# Nanobody design against an HTH luxR-type protein

The target is the HTH luxR-type domain-containing protein from *Slackia equolifaciens*.

Target sequence: MPPNDNQQTRSEMDKTASPKDYVDVIGARSEILAEECGLSPREAEIVALIARGRTLKSISEELYISMNTVKTHVSHVYQKCDVHTREELIGLVENTKGV

Starting nanobody, numbered sequentially along the chain: QVQLVESGGGSVQAGGSLRLSCAASGQTSGLILAGWFRQAPGKEREGVAALYAISGITYYADSVKGRFTVSLDNAKNTVYLQMNSLKPEDTALYYCAAIYLTRSGGGSPSLSDYWGQGTQVTVSA

The predicted pose of the binder on its target:
């Protein structure tokens, strides 16, 4: 059925849901970095939030975990990705290719 | 190349449950996102549920929140859709789809989409 070469059908297919509808640049880059660095699920989730500009406090509130737990996850992310600062981590996400 | 094969569809009475499976084969490393989509007769295909492979972040259509759960079994390269409290309105052809990170010569990665052929779910009143 898809793909269809008919111009009218192609216009209708442009409105049809696809997995790319769920992919934004920051989310995709964060997920790619998580794979490359071997991050745990929670670490990957936190990296995506940091890359979107969230503070550690807002992350702890959204995920319903303590600030100490967030800081522990961030420390592990820094180790696995071989970075030392928030700016370095964000830069690593922004420089991740594929999107 | 990745092949996705859905299974677990069938007929069930309203209020029942089904679990759909989407088994991936081929070059299955590099999964970024997997999801379930559905198309009822006369309607456009819509997203049902999706999941980022590593972070586990999920998305659900409003019509299925609280009833459907998407999950991933990395050991089996299989994505599941648990469908509870089924309604006649859930009747559709259900498709699995996934995005994989691929690296073609030269080292530049890119995202590639793959789709299954679909499995029918029919919910009777």

All structures and effects on binding here are a prediction model's estimates, presumably reasonable but never measured.

## Trial 1: Y52F/P109R

Y52F in CDR2 and P109R in CDR3 had a large positive predicted effect, and both were carried forward. The binder's Y52 had hydrogen-bonded to the backbone of target Y22 and rested on target G27 and E31. In a shifted pose, F52 gave up that bond but extended its packing to target V23 and A28, a nonpolar patch that plausibly suits a plain ring. R109 left the proline's contacts with target K97 and G98 and only grazed target E36. Neither replacement can be credited alone.

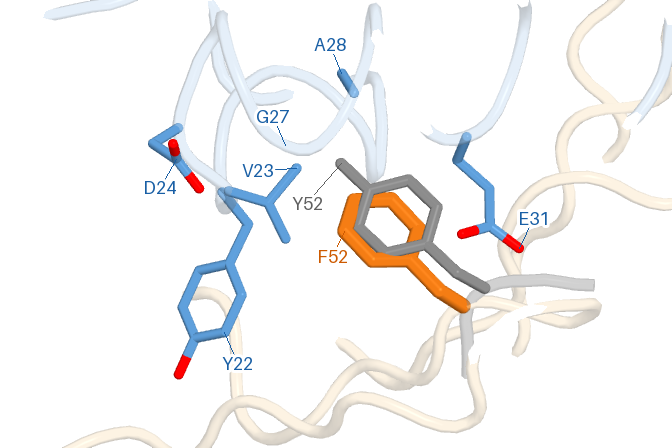
Y52F beside target Y22, V23, D24, G27, A28 and E31, with the old side chain gray, the new one orange and target residues blue. Here and below, any dashes link polar atoms that lie close in one sampled model; some don't hold up in repeat predictions, and the text doesn't count them.

## Trial 2: F52R/S55Y

For F52R/S55Y, both in CDR2, the predicted effect was strongly negative. No reliable pose emerged, so only the old contacts offer clues. Arginine put a charge where F52 had covered small nonpolar residues. Tyrosine added bulk where S55 had hydrogen-bonded to target E31, close against target A44 and E45. Either could have disrupted the fit.

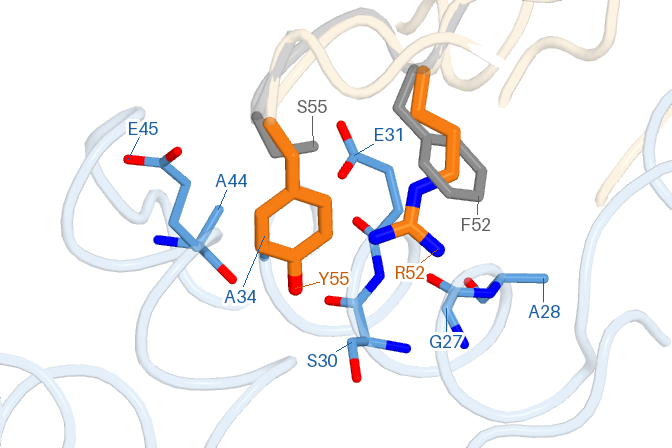
F52R/S55Y laid onto the earlier pose, near target G27, A28, E31, A44 and E45.

## Trial 3: I54Y/L111V

Combining I54Y in CDR2 with L111V in CDR3 gave a large negative predicted effect. Y54 kept the backbone hydrogen bond to target E31 but stopped packing against that residue, reaching instead to target A44 and L39, whose backbone it hydrogen-bonded. The shorter V111 retained target G98 but lost target I32. The binder's L33 also came away from target P19 and K20. The new contacts apparently did not make up for the lost packing.

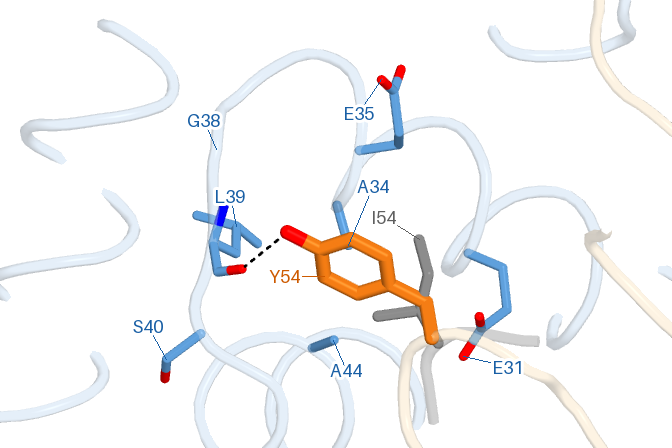
I54Y among target E31, A34, E35, L39 and A44.

## Trial 4: I32K

The predicted effect of I32K in CDR1 was negative. The binder's isoleucine had lain against target E31, I32 and E35 on one helix. Lysine kept the first two and formed a salt bridge with E35, but the pose shifted and binder F52 lost target G27 and A28. Pairing charges here may have come at the cost of a more useful nonpolar fit.

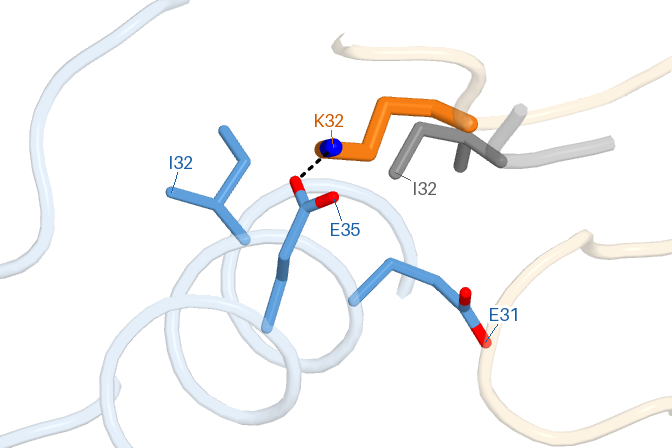
I32K facing target E31, I32 and E35.

## Trial 5: I32Q/Y59K

I32Q in CDR1 and Y59K in CDR2 produced a strongly negative predicted effect. The model could not place the variant with confidence. Glutamine made the binder's contact with target I32 more polar, while lysine removed a ring that had packed against target Y22 and V23. Lost hydrophobic contact is a plausible cause at either site.

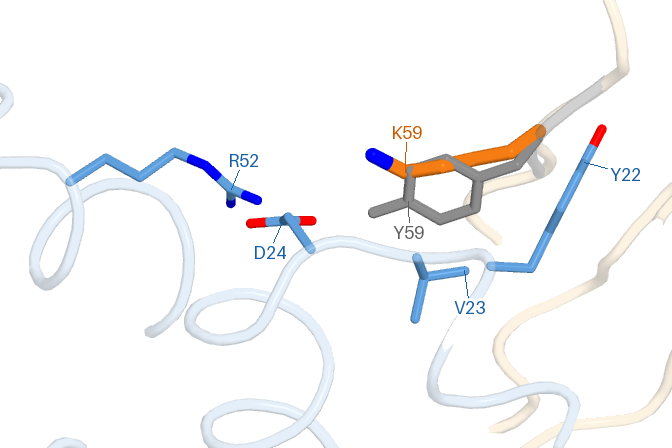
Y59K laid onto the earlier pose, near target Y22, V23, D24 and R52.

## Trial 6: I32V

Shortening the same CDR1 residue with I32V had a negative predicted effect. Valine still met target E31 and I32 but no longer reached E35, although binder I54 picked up target A44. Since valine is also nonpolar and branched, the position appears to need isoleucine's length as well as its chemistry.

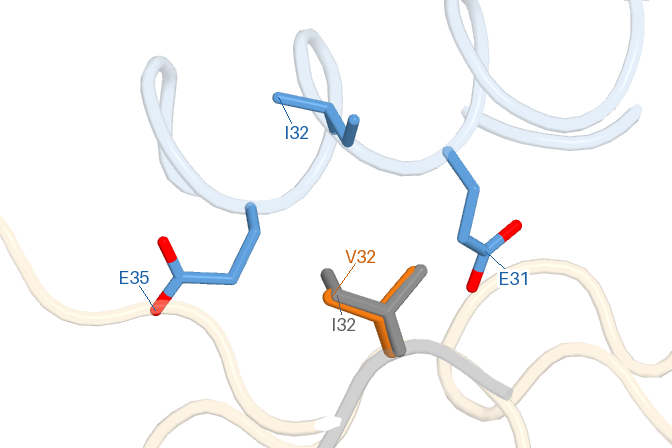
I32V next to target E31, I32 and E35.

## Trial 7: A50V/S112K

With A50V in CDR2 and S112K in CDR3, the predicted effect was positive, and both joined the best design so far. Binder A50 had packed against target Y22, whereas V50 just brushed target V23. Neither serine nor lysine at 112 made a lasting contact, and binder Y59 gained a hydrogen bond to target R52. These small changes do not clearly explain the gain or show which replacement supplied it.

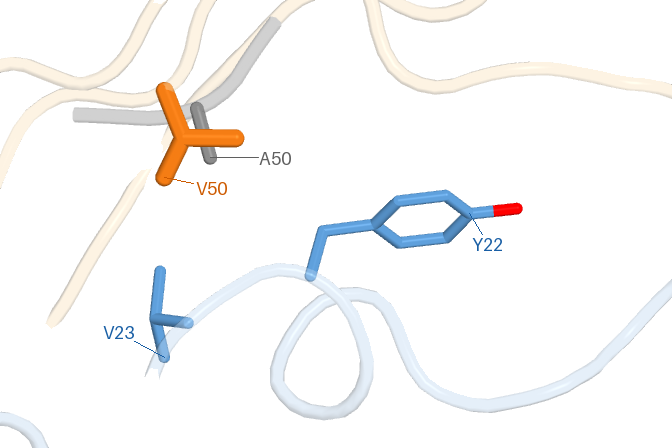
A50V beside target Y22 and V23.

## Trial 8: I54Y

On its own, I54Y in CDR2 had a large negative predicted effect. Y54 preserved the backbone hydrogen bond to target E31 and the contacts with A34 and E35, but again lost the packing on E31. Binder F52 came off target V23 and G27, and binder I32 off target E35, while framework R45 gained contacts with target T16 and A17. The large ring seems to have unsettled the neighbors that hold the helix.

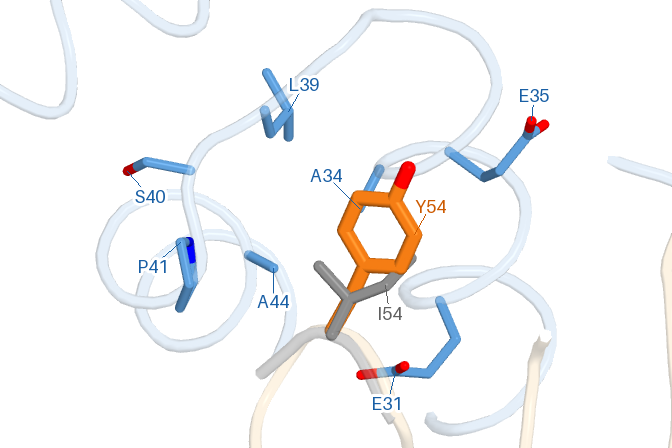
I54Y with target E31, A34, E35, L39 and A44.

## Trial 9: L101R/D113F

The CDR3 pair L101R/D113F was strongly negative in its predicted effect. Position 101 traded leucine's packing on target I32 for a salt bridge with target E35. Position 113 traded a hydrogen bond to target S18 for packing on target P19 and K20, while binder I99 lost K20 and binder Y59 lost target V23. Uncovering the hydrophobic target I32 may have been costly, but the two replacements were not tested separately.

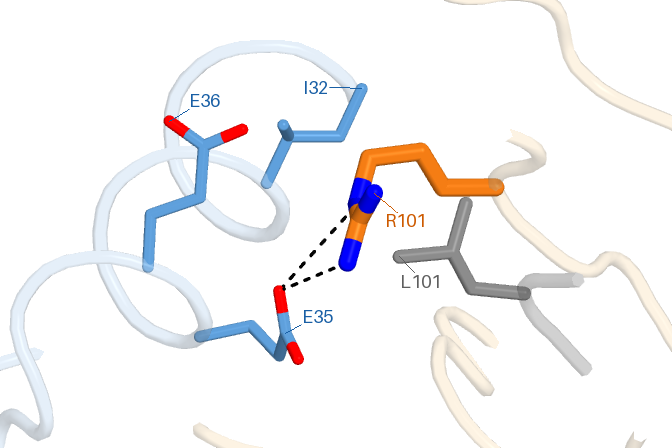
L101R near target I32, E35 and E36.

## Trial 10: L33V/R109K

A negative predicted effect followed L33V in CDR1 with R109K in CDR3. V33 kept target P19 but lost K20. In the best design so far, R109 had settled against target E36 and T96, forming a salt bridge with E36, whereas K109 held no stable contact. The hydrogen bond from binder Y59 to target R52 also disappeared. Both new side chains are shorter, so reduced reach may explain the result.

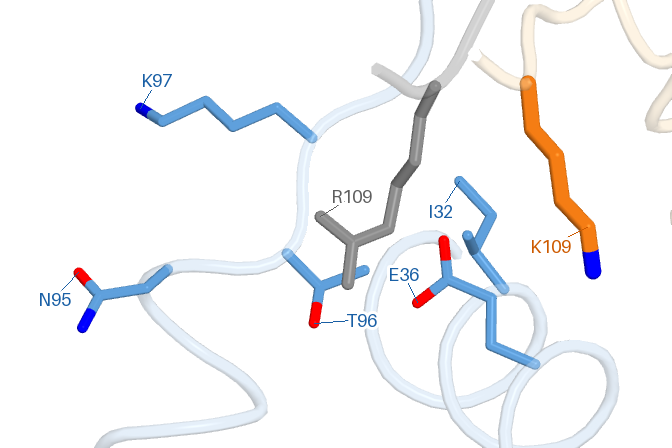
R109K near target I32, E36, N95, T96 and K97.

## Trial 11: F52V/R109Y

F52V in CDR2 together with R109Y in CDR3 had a large negative predicted effect. No dependable pose was found. Valine is probably too small to span the patch from target V23 to E31 as F52 did, and neutral tyrosine cannot form arginine's salt bridge with target E36. Their separate costs are unknown.

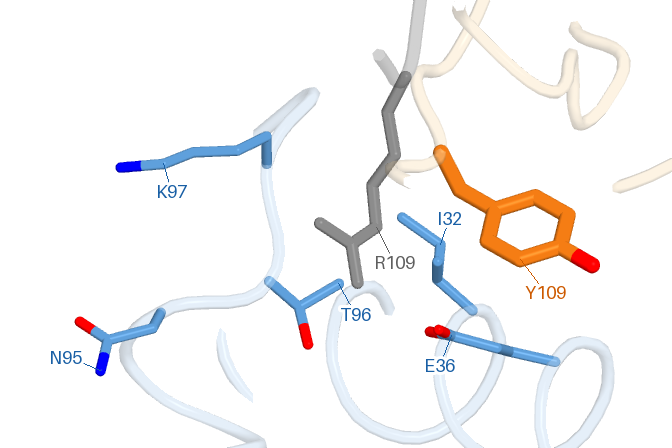
R109Y with target I32, E36, N95, T96 and K97.

## Trial 12: A97L/R109K

The predicted effect was negative for A97L/R109K, both in CDR3. L97 touched target P19 just as alanine had, so the extra bulk found no new partner. K109 lay against target E36 but lacked the salt bridge and the contact with T96. Binder I99 lost target K20 and binder D113 lost target S18, although framework E44 gained a salt bridge with target R10. Lysine thus failed to reproduce arginine's pairing in either variant, perhaps for lack of its broad guanidinium group.

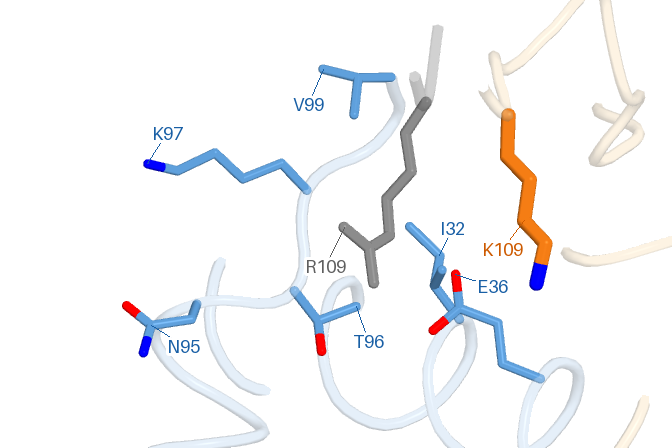
R109K beside target I32, E36, T96, K97 and V99.

## Trial 13: I54H/A97Y

Introducing I54H in CDR2 and A97Y in CDR3 led to a strongly negative predicted effect. H54 retained isoleucine's contacts and added a hydrogen bond to target E35, and Y97 still touched target P19. However, the pose shifted, with binder I99 losing P19 and binder D113 losing target S18. Crowding by Y97 is one possible cause, though histidine's ring may also have fitted poorly.

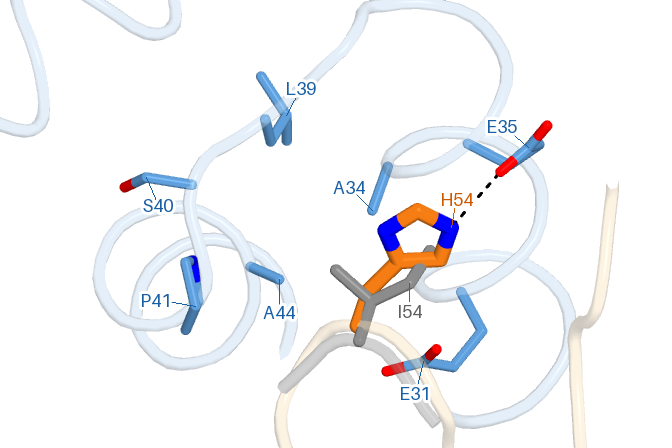
I54H among target E31, A34, E35, L39 and A44.

## Trial 14: I32F/I57K

For I32F in CDR1 with I57K in CDR2, the predicted effect was large and negative. In a shifted pose, binder F32 left target I32 and E35 for V23 and A28, keeping E31. Binder F52 lost target V23, G27 and A28, suggesting that the two rings competed for one patch. K57 gave up isoleucine's packing on target E45 and formed no steady contact, despite its complementary charge.

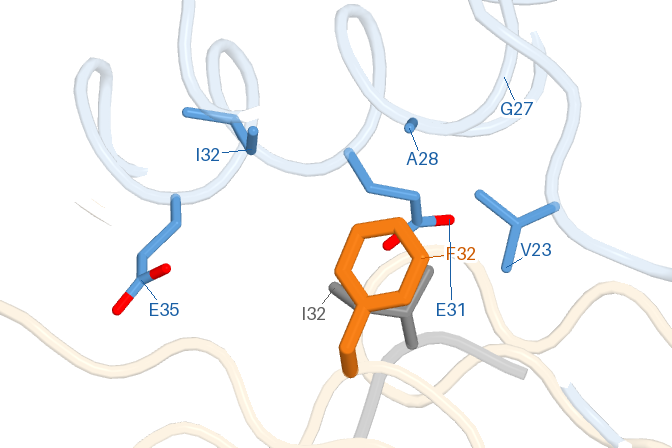
I32F with target V23, G27, A28, E31, I32 and E35.

## Trial 15: G30D/F52S

G30D in CDR1 and F52S in CDR2 had a strongly negative predicted effect. The nanobody adopted a different pose, in which S52 had lost all of phenylalanine's packing and only skimmed target D24. Binder G30 had been in faint contact with target E35, while D30 had no steady partner. Removing the ring and placing an acid near a glutamate could each have contributed.

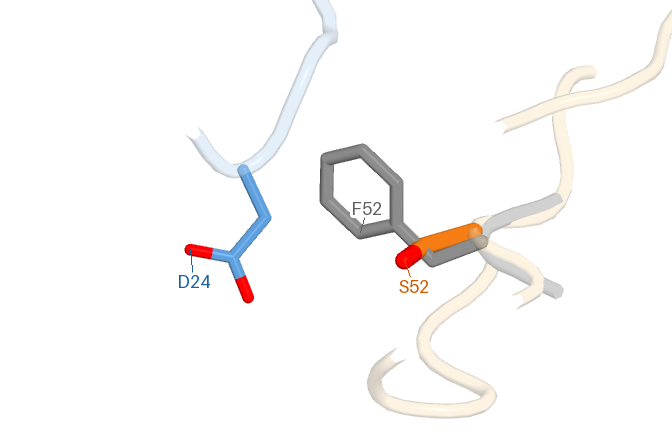
F52S near target D24, with the old binder laid onto the new pose.

## Trial 16: F52P

The single CDR2 replacement F52P carried a large negative predicted effect. Proline kept contact with target E31 but lost V23, G27 and A28. This supports the inference that position 52 needs a broad, flat side chain, although proline's constraint on the backbone may have added to the cost.

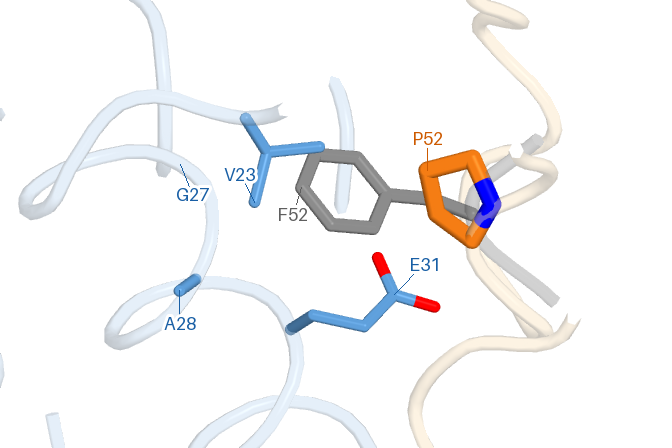
F52P facing target V23, G27, A28 and E31.

## Trial 17: G30R

At CDR1 position 30, G30R had a positive predicted effect and was kept. Where glycine had hardly reached target E35, arginine packed against it and formed a salt bridge. Binder S104 also gained contact with target E36. Unlike I32K or L101R, this replacement paired with E35 without sacrificing a hydrophobic side chain, which probably explains the difference.

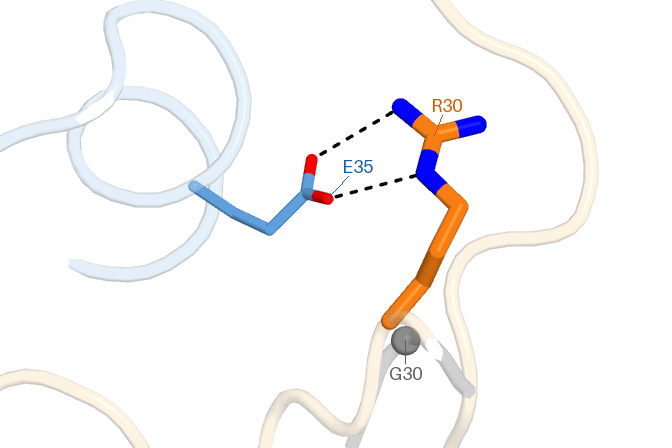
G30R beside target E35.

## The resulting design

The best design overall carried G30R/A50V/Y52F/P109R/S112K. Its predicted binding was far better than that of the starting nanobody, and its interface was modelled with confidence.

Final sequence: QVQLVESGGGSVQAGGSLRLSCAASGQTSRLILAGWFRQAPGKEREGVAVLFAISGITYYADSVKGRFTVSLDNAKNTVYLQMNSLKPEDTALYYCAAIYLTRSGGGSRSLKDYWGQGTQVTVSA

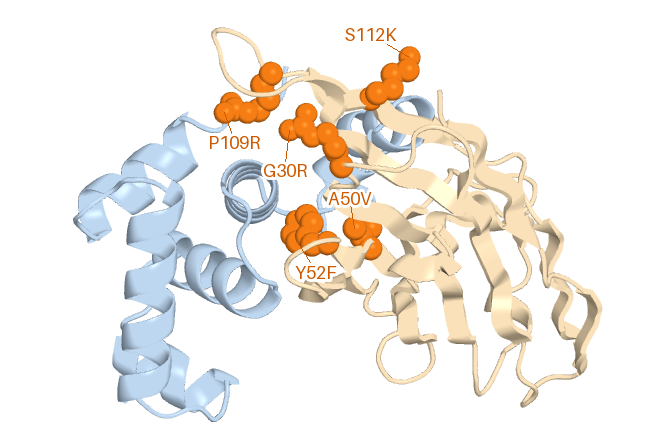
The whole final complex, with the target pale blue, the binder pale orange and side chains that differ from the start as orange spheres.

## What this target wants from a binder

The predictions favor close nonpolar packing along the target helix from G27 to E36. Binder position 52 did best with phenylalanine, covering target V23, G27, A28 and E31. Isoleucine was preferred at binder positions 32 and 54, and L101 and L111 helped cover target I32. Binder residues 53 to 55 held target E31 through backbone hydrogen bonds, joined by the S55 hydroxyl.

Around that core, the predictions favor arginine at binder position 30 for target E35 and, less certainly because it was never tested alone, at 109 for target E36. A second patch at target P19 was covered by binder L33, F37, A97, I99 and W115, and no variant that enlarged A97 did well.

The predictions argue against shrinking F52, putting rings at binder positions 32 or 54, and exchanging a packed hydrophobic residue for a charge. A new salt bridge was favored when it added to the existing packing and left it intact.